Minibinder variants against a bacterial ferritin-like domain-containing protein

The target was a ferritin-like domain-containing protein from bacteria.

Target sequence: MKANNSLSPEELSSKLGKLFEEELKDIYWAEKALTSALPKMISKATSAELVQALEDHLAETEEQISRVEQVFQLLGKDPSAKKCEAMAGLIKEAEELMEESDEGVMRDAAIISAAQKVEHYEIASYGTLRSFAQTLGLEEAVSILDLTLEEEKNADLTLTEVAVTAVNLEAAGENEE

Starting binder sequence: QKRKLSKAEKEARLEVAKAIFEKSKAHIEAWQAKVQYNEDSPNAEEDRAAHEKYLGEMIKSMYEFIFKNALEDMKQ

Backbone model:
Amino acid sequence: MKANNSLSPEELSSKLGKLFEEELKDIYWAEKALTSALPKMISKATSAELVQALEDHLAETEEQISRVEQVFQLLGKDPSAKKCEAMAGLIKEAEELMEESDEGVMRDAAIISAAQKVEHYEIASYGTLRSFAQTLGLEEAVSILDLTLEEEKNADLTLTEVAVTAVNLEAAGENEE
Amino acid sequence: QKRKLSKAEKEARLEVAKAIFEKSKAHIEAWQAKVQYNEDSPNAEEDRAAHEKYLGEMIKSMYEFIFKNALEDMKQ
Repeated sequence: MKANNSLSPEELSSKLGKLFEEELKDIYWAEKALTSALPKMISKATSAELVQALEDHLAETEEQISRVEQVFQLLGKDPSAKKCEAMAGLIKEAEELMEESDEGVMRDAAIISAAQKVEHYEIASYGTLRSFAQTLGLEEAVSILDLTLEEEKNADLTLTEVAVTAVNLEAAGENEE
Repeated sequence: QKRKLSKAEKEARLEVAKAIFEKSKAHIEAWQAKVQYNEDSPNAEEDRAAHEKYLGEMIKSMYEFIFKNALEDMKQ
């Protein structure tokens, strides 16, 4: 039995449902933009571990796009993209950093920096979408979005591990062995 | 450190760039082929056209970025 008289289920679902849909369009655009941004990063990366992490994440991104499409279908909607200015800006900054950084460890550090910002945008976005879906009672959407949220968290952790390895290699190179 | 690349090194980098671009383009195209639309939707044709245009723009942007330095290297 619902005891809250300040919000009706229809009012909450209608307004929150619209916001959920708009944010879903946003992340849909962002995920598609990553299918071209990740190959750009791969093309400039030097460390085999960084290349592998980026390639693994590109494969995950393709699956994550399919999951966003599944959530649209649960809403009875066609997939629709709305330009994500935040992700566009992060990608633009990533490209500028890659162009400005010397090939090798410095460019790898720049790529990891940019890629982690992308991951944190996605963590915030999928966390919000999952929370909206839960409030809207869209249990299957919650399950789908949670899977992607966990993958984005793991991708961020992987990038941190690669960063630690790249830093250690640079420090070892300074020992004049 | 900006040393001059040999002709062989420039050609090897171009081959790597080609491989990355073709693999990535194939992934985008395979994903595009999987997208499902509600054909009864009043906006289905327009939504499909906008989606295809956006993917084309991504492929073009990827090409320009990946090959920018490799093509410049071949001109030197």

All structures and shifts in binding described here were predicted by computation, and none was measured.

With R13L in place in the starting binder, predicted binding fell sharply. R13, on the binder's first helix, had formed a salt bridge with the target's E103. Leucine has no charge to offer a glutamate, so losing that pair probably contributed, although the variant could not be placed reliably on the target. The starting binder remained the parent, meaning the best design so far and the basis for the next step.

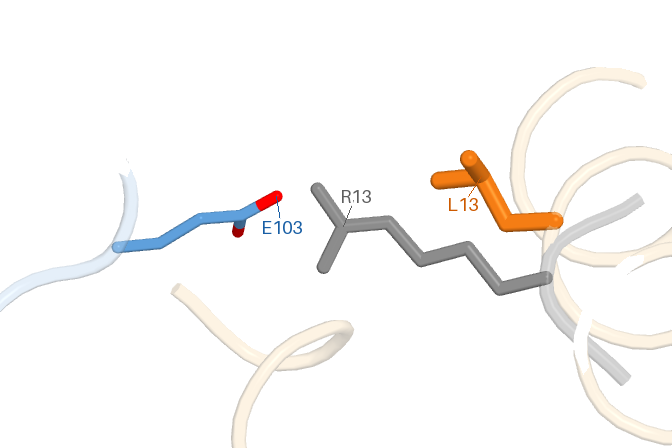
R13L beside the target's E103, with the old side chain in gray, the new one in orange and target residues in blue. Each close-up shows one of several predicted models, with close polar atoms joined by dashes; the text follows the consensus of the predictions, so the two can differ.

As for K68I, on the second helix, modelled binding suffered badly. The binder's K68 had only grazed the target's E99, and the variant had no dependable bound structure, so the contacts did not explain so large a loss. A positive charge near that glutamate may have helped even without close contact. The change was dropped.

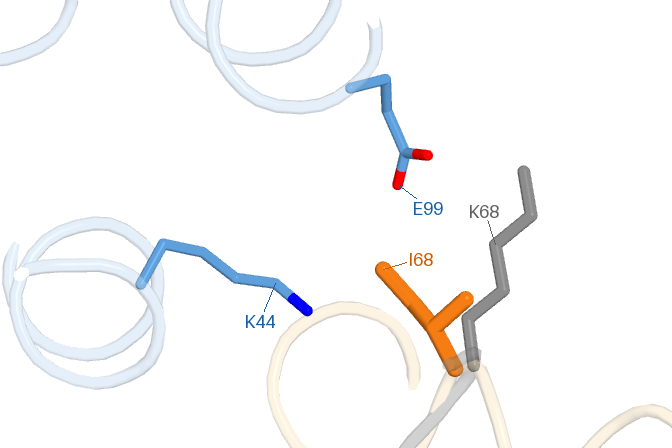
K68I with the target's K44 and E99.

When S24L was introduced into the first helix, binding was predicted to weaken. The binder's small S24 had rested against the target's P39. Where the leucine would lie was uncertain, but a plausible reading was that the space beside the proline could not take a bulkier residue. Serine stayed.

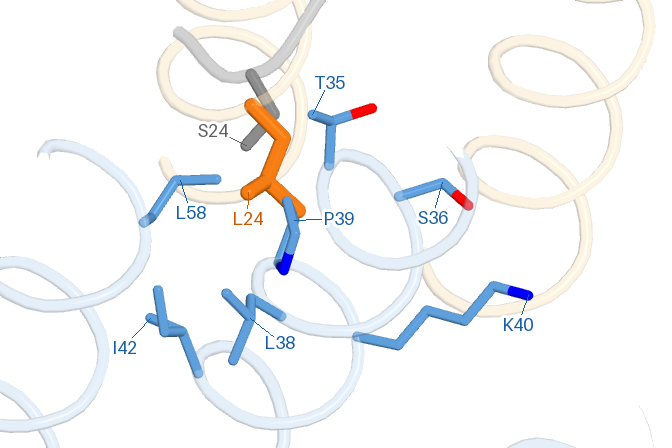
S24L among the target's T35, S36, P39 and I42.

With N38H and S41Y together in the binder's loop, computed binding dropped steeply. N38 had made a backbone hydrogen bond with the target's D78, which S41 only brushed. Two new rings might have crowded or reshaped the loop, but no trustworthy complex emerged, and the effects of the two changes could not be separated. Neither was kept.

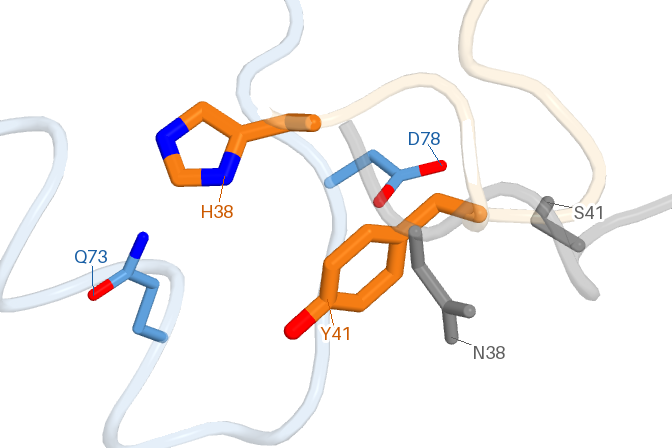
N38H and S41Y near the target's Q73 and D78.

In the case of I66M, predicted binding suffered. I66, on the binder's second helix, had packed against the target's P39 and S43. Methionine is also nonpolar but is longer and more flexible, which suggested that the compact, branched shape of isoleucine mattered. The new contacts could not be established, and the parent was unchanged.

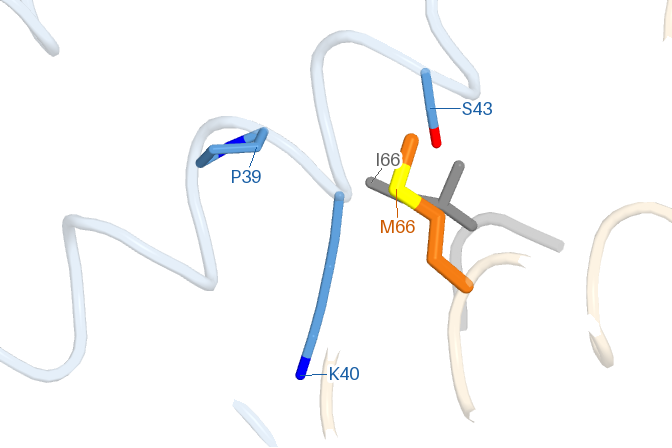
I66M with the target's P39, K40 and S43.

When S61N was made in the second helix, modelled binding weakened. The binder's S61 had been hydrogen bonded to the target's K40. Asparagine can also accept a hydrogen bond, so the trouble may have lain in its greater reach and different geometry, though the modelled complex was too uncertain to confirm this. S61 was retained.

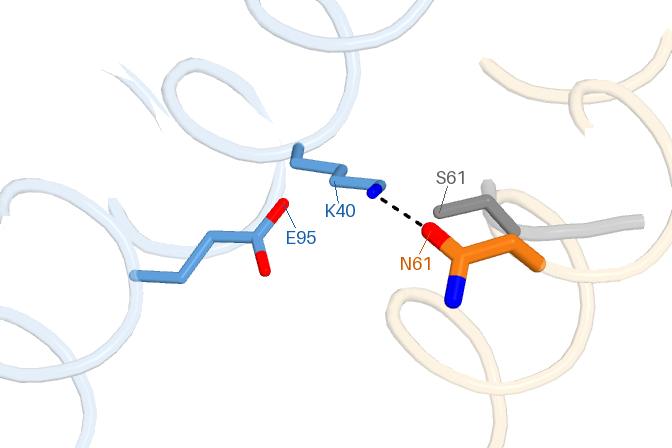
S61N with the target's K40 and E95.

With H51M and I66Q both in the second helix, predicted binding fell a long way. The binder's H51 had lain against the target's K32 and hydrogen bonded to it, a bond that methionine is poorly suited to replace. Glutamine put a polar amide where the binder's I66 had met the target's P39 and S43. Either could have done harm, and there was no reliable structure to consult. Both were set aside.

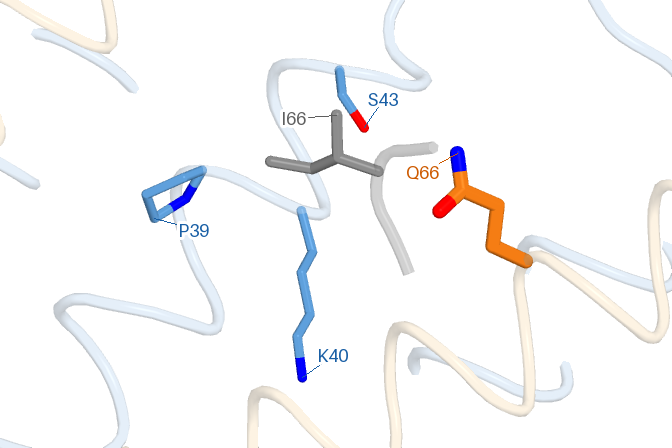
I66Q, one of the two changes, with the target's P39, K40 and S43.

On the matter of R13A, computed binding suffered, though less than with R13L. Alanine, like leucine, could not keep the salt bridge to the target's E103, and this variant also lacked a clear placement. Losses with both a small and a larger nonpolar residue pointed to arginine's charge and reach as the useful features. The parent kept R13.

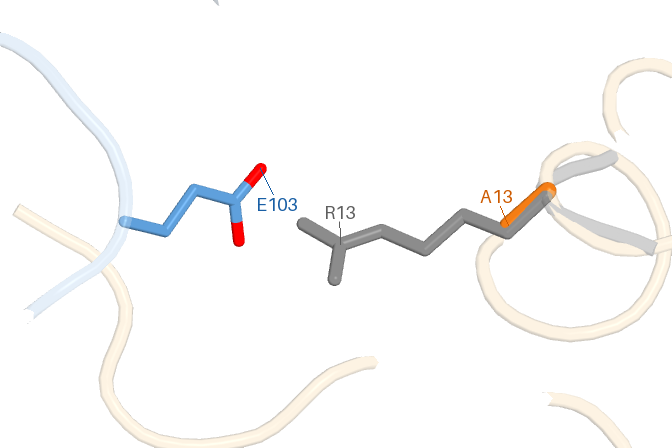
R13A beside the target's E103.

When R13A and Y37A were introduced together, binding was predicted to weaken greatly. Besides giving up the salt bridge to the target's E103, the binder lost a loop tyrosine that had lightly touched the target's D78. Since R13A alone cost less, Y37A probably added to the damage. Its slight contact did not explain why, and the variant's own contacts were unresolved. The pair was discarded.

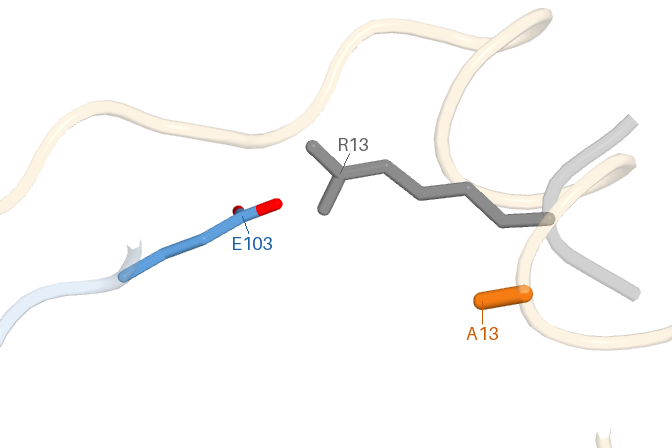
R13A, made here together with Y37A, beside the target's E103.

With Y54L and I66Q in place, modelled binding dropped heavily. Y54, on the binder's second helix, had packed against the target's W29 and K32 and hydrogen bonded to the backbone of its W29 and A33. A leucine side chain cannot make such bonds, while glutamine again brought a polar group to the position facing the target's P39. No convincing complex was obtained, and neither change was tried alone, so the loss could not be apportioned. The parent stood.

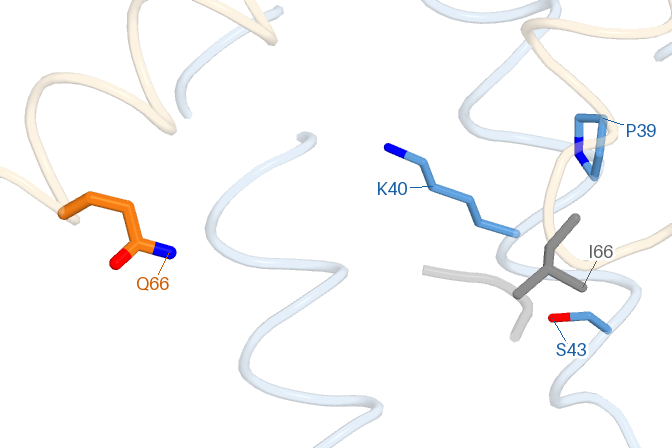
I66Q, made here together with Y54L, near the target's P39, K40 and S43.

As for M62R, predicted binding suffered severely. M62, on the binder's second helix, had covered the target's S36 and P39, next to the surface held by the binder's I20 and I66. The arginine's position could not be determined, but burying a charge in this largely nonpolar cluster was a likely penalty. Methionine stayed.

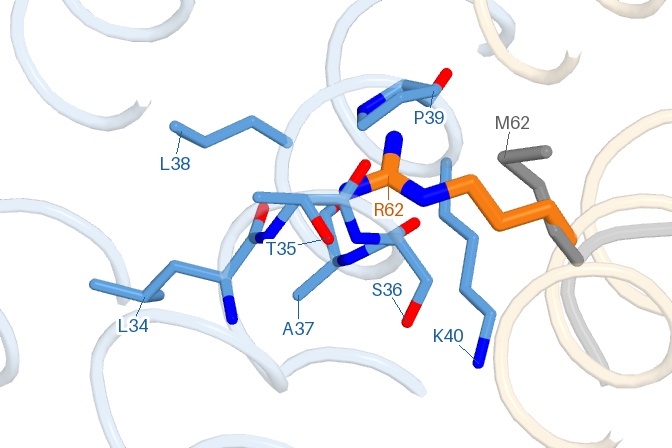
M62R against the target's stretch from L34 to K40, including S36 and P39.

When W31R was introduced into the first helix, binding was predicted to improve greatly. The binder's W31 had packed against the target's Y28, K32 and I65 and hydrogen bonded to E69. Arginine kept the contact with I65, formed salt bridges with the target's E62 and E69, and hydrogen bonded to S66 and the backbone of E62. Nearby, the binder's H27 lost its hydrogen bond to E62. This acidic stretch of target helix apparently suited a long, positively charged side chain, able to pair with glutamates while still lying against an isoleucine, better than it suited an aromatic ring. The W31R variant became the parent.

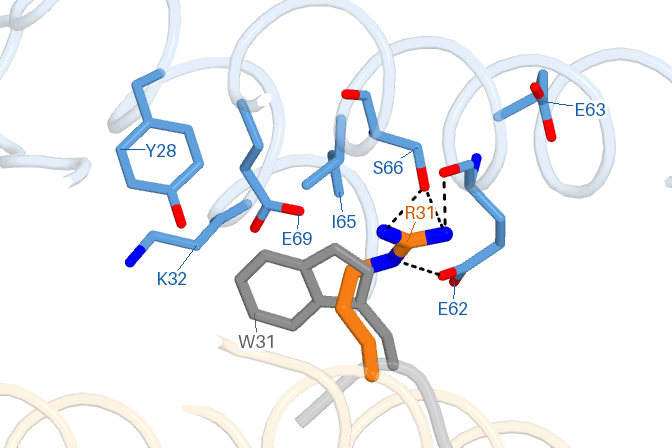
W31R with the target's Y28, K32, E62, I65, S66 and E69.

With I28M added to that parent, computed binding rose. I28, on the binder's first helix, had packed against the target's T35, whereas methionine reached both T35 and S36. The binder's M58 also gained a backbone hydrogen bond with the target's S36. The longer, unbranched chain probably followed this surface of small residues more closely. I28M was carried forward with W31R.

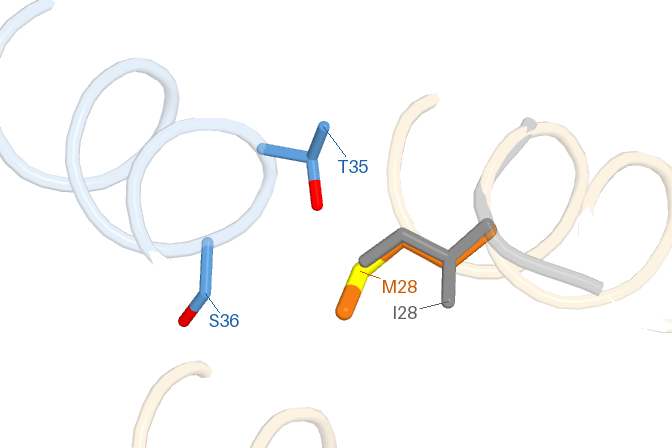
I28M with the target's T35 and S36.

In the case of H51I and M58W, both on the second helix, predicted binding suffered greatly. In this parent, the binder's H51 only skimmed the target's Y28, K32 and loop residues P79 to A81, while M58 sat against the target's S36 and made the backbone hydrogen bond. A rigid tryptophan may have been too large so close to the target helix, but the loss of the polar histidine could also have mattered. The variant gave no credible bound arrangement, and neither change was kept.

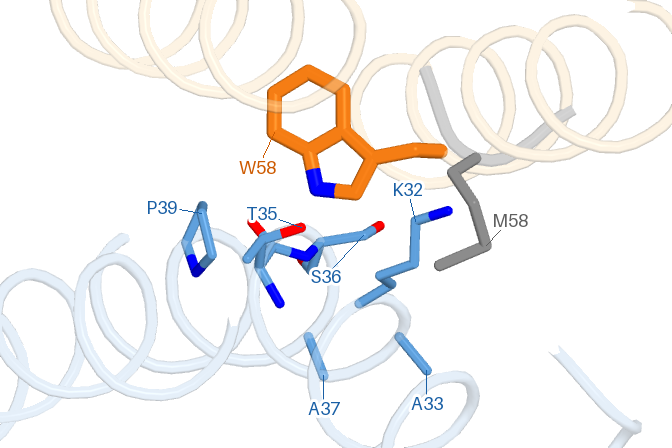
M58W, one of the two changes, with the target's K32, A33, S36 and P39.

When H27R and Y54E were introduced together, modelled binding improved. On the binder's first helix, H27 had been left with only a glancing contact to the target's E62, whereas arginine packed against both L58 and E62. On the second helix, Y54 had leaned on the target's W29 and K32, and glutamate replaced that packing with a hydrogen bond to W29 and a salt bridge to K32. The binder's R31 meanwhile traded its hydrogen bond to the target's S66 for one to T35. Each change put a complementary charge near a charged target residue, a plausible source of the gain, but neither could be credited alone. Both were kept.

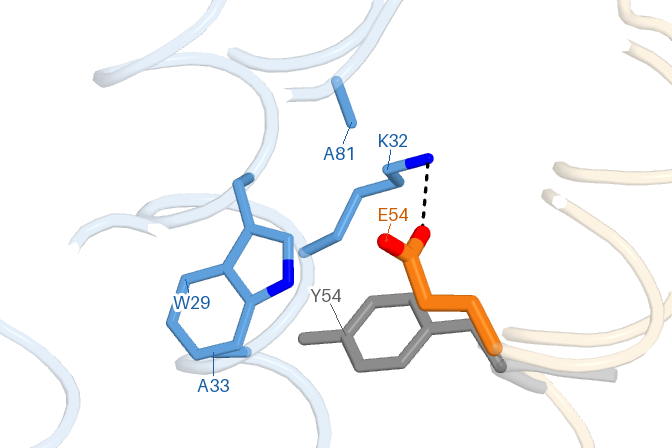
Y54E, one of the two changes, with the target's W29, K32, A33 and A81.

The best design overall carried H27R, I28M, W31R and Y54E. It was predicted to bind far better than the starting binder, and its interface was modelled with confidence.

Final binder sequence: QKRKLSKAEKEARLEVAKAIFEKSKARMEARQAKVQYNEDSPNAEEDRAAHEKELGEMIKSMYEFIFKNALEDMKQ

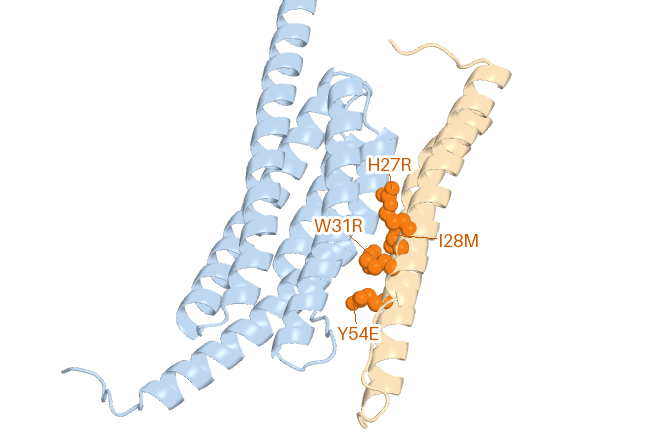
The whole final complex, with the target in pale blue, the binder in pale orange and the side chains that differ from the start as orange spheres.

Taken together, the predictions favored a snug, mostly nonpolar center over the target's helix from T35 to S43. The binder's I20, S24, M62 and I66 surrounded the target's P39, with M28 and M58 extending the cover toward T35, S36 and A33. Among the residues tried, binder position 24 did better small, 28 as a flexible methionine, 62 uncharged and 66 as a branched isoleucine. The binder's F65 lay against the target's K40, K44, E95, M98 and E99, although, like I20, it was never varied.

Around that center, the predictions favored complementary charges and short polar links. The clearest gain came from arginine at binder position 31, which in the final model paired with the target's E62, packed against I65 and hydrogen bonded to T35. The binder's R13 and K68 paired with the target's E103 and E99, respectively, and its S61 bonded to the target's K40. Arginine at binder position 27 and glutamate at 54 were supported only as a pair. The changes to avoid, on these predictions, were removing the positive charge at binder position 13 or 68, enlarging 24 or 61, placing arginine at 62 and replacing the isoleucine at 66. Combined changes also argued, less directly, for leaving alone the binder's H51, its M58 and its loop residues Y37, N38 and S41 beside the target's D78.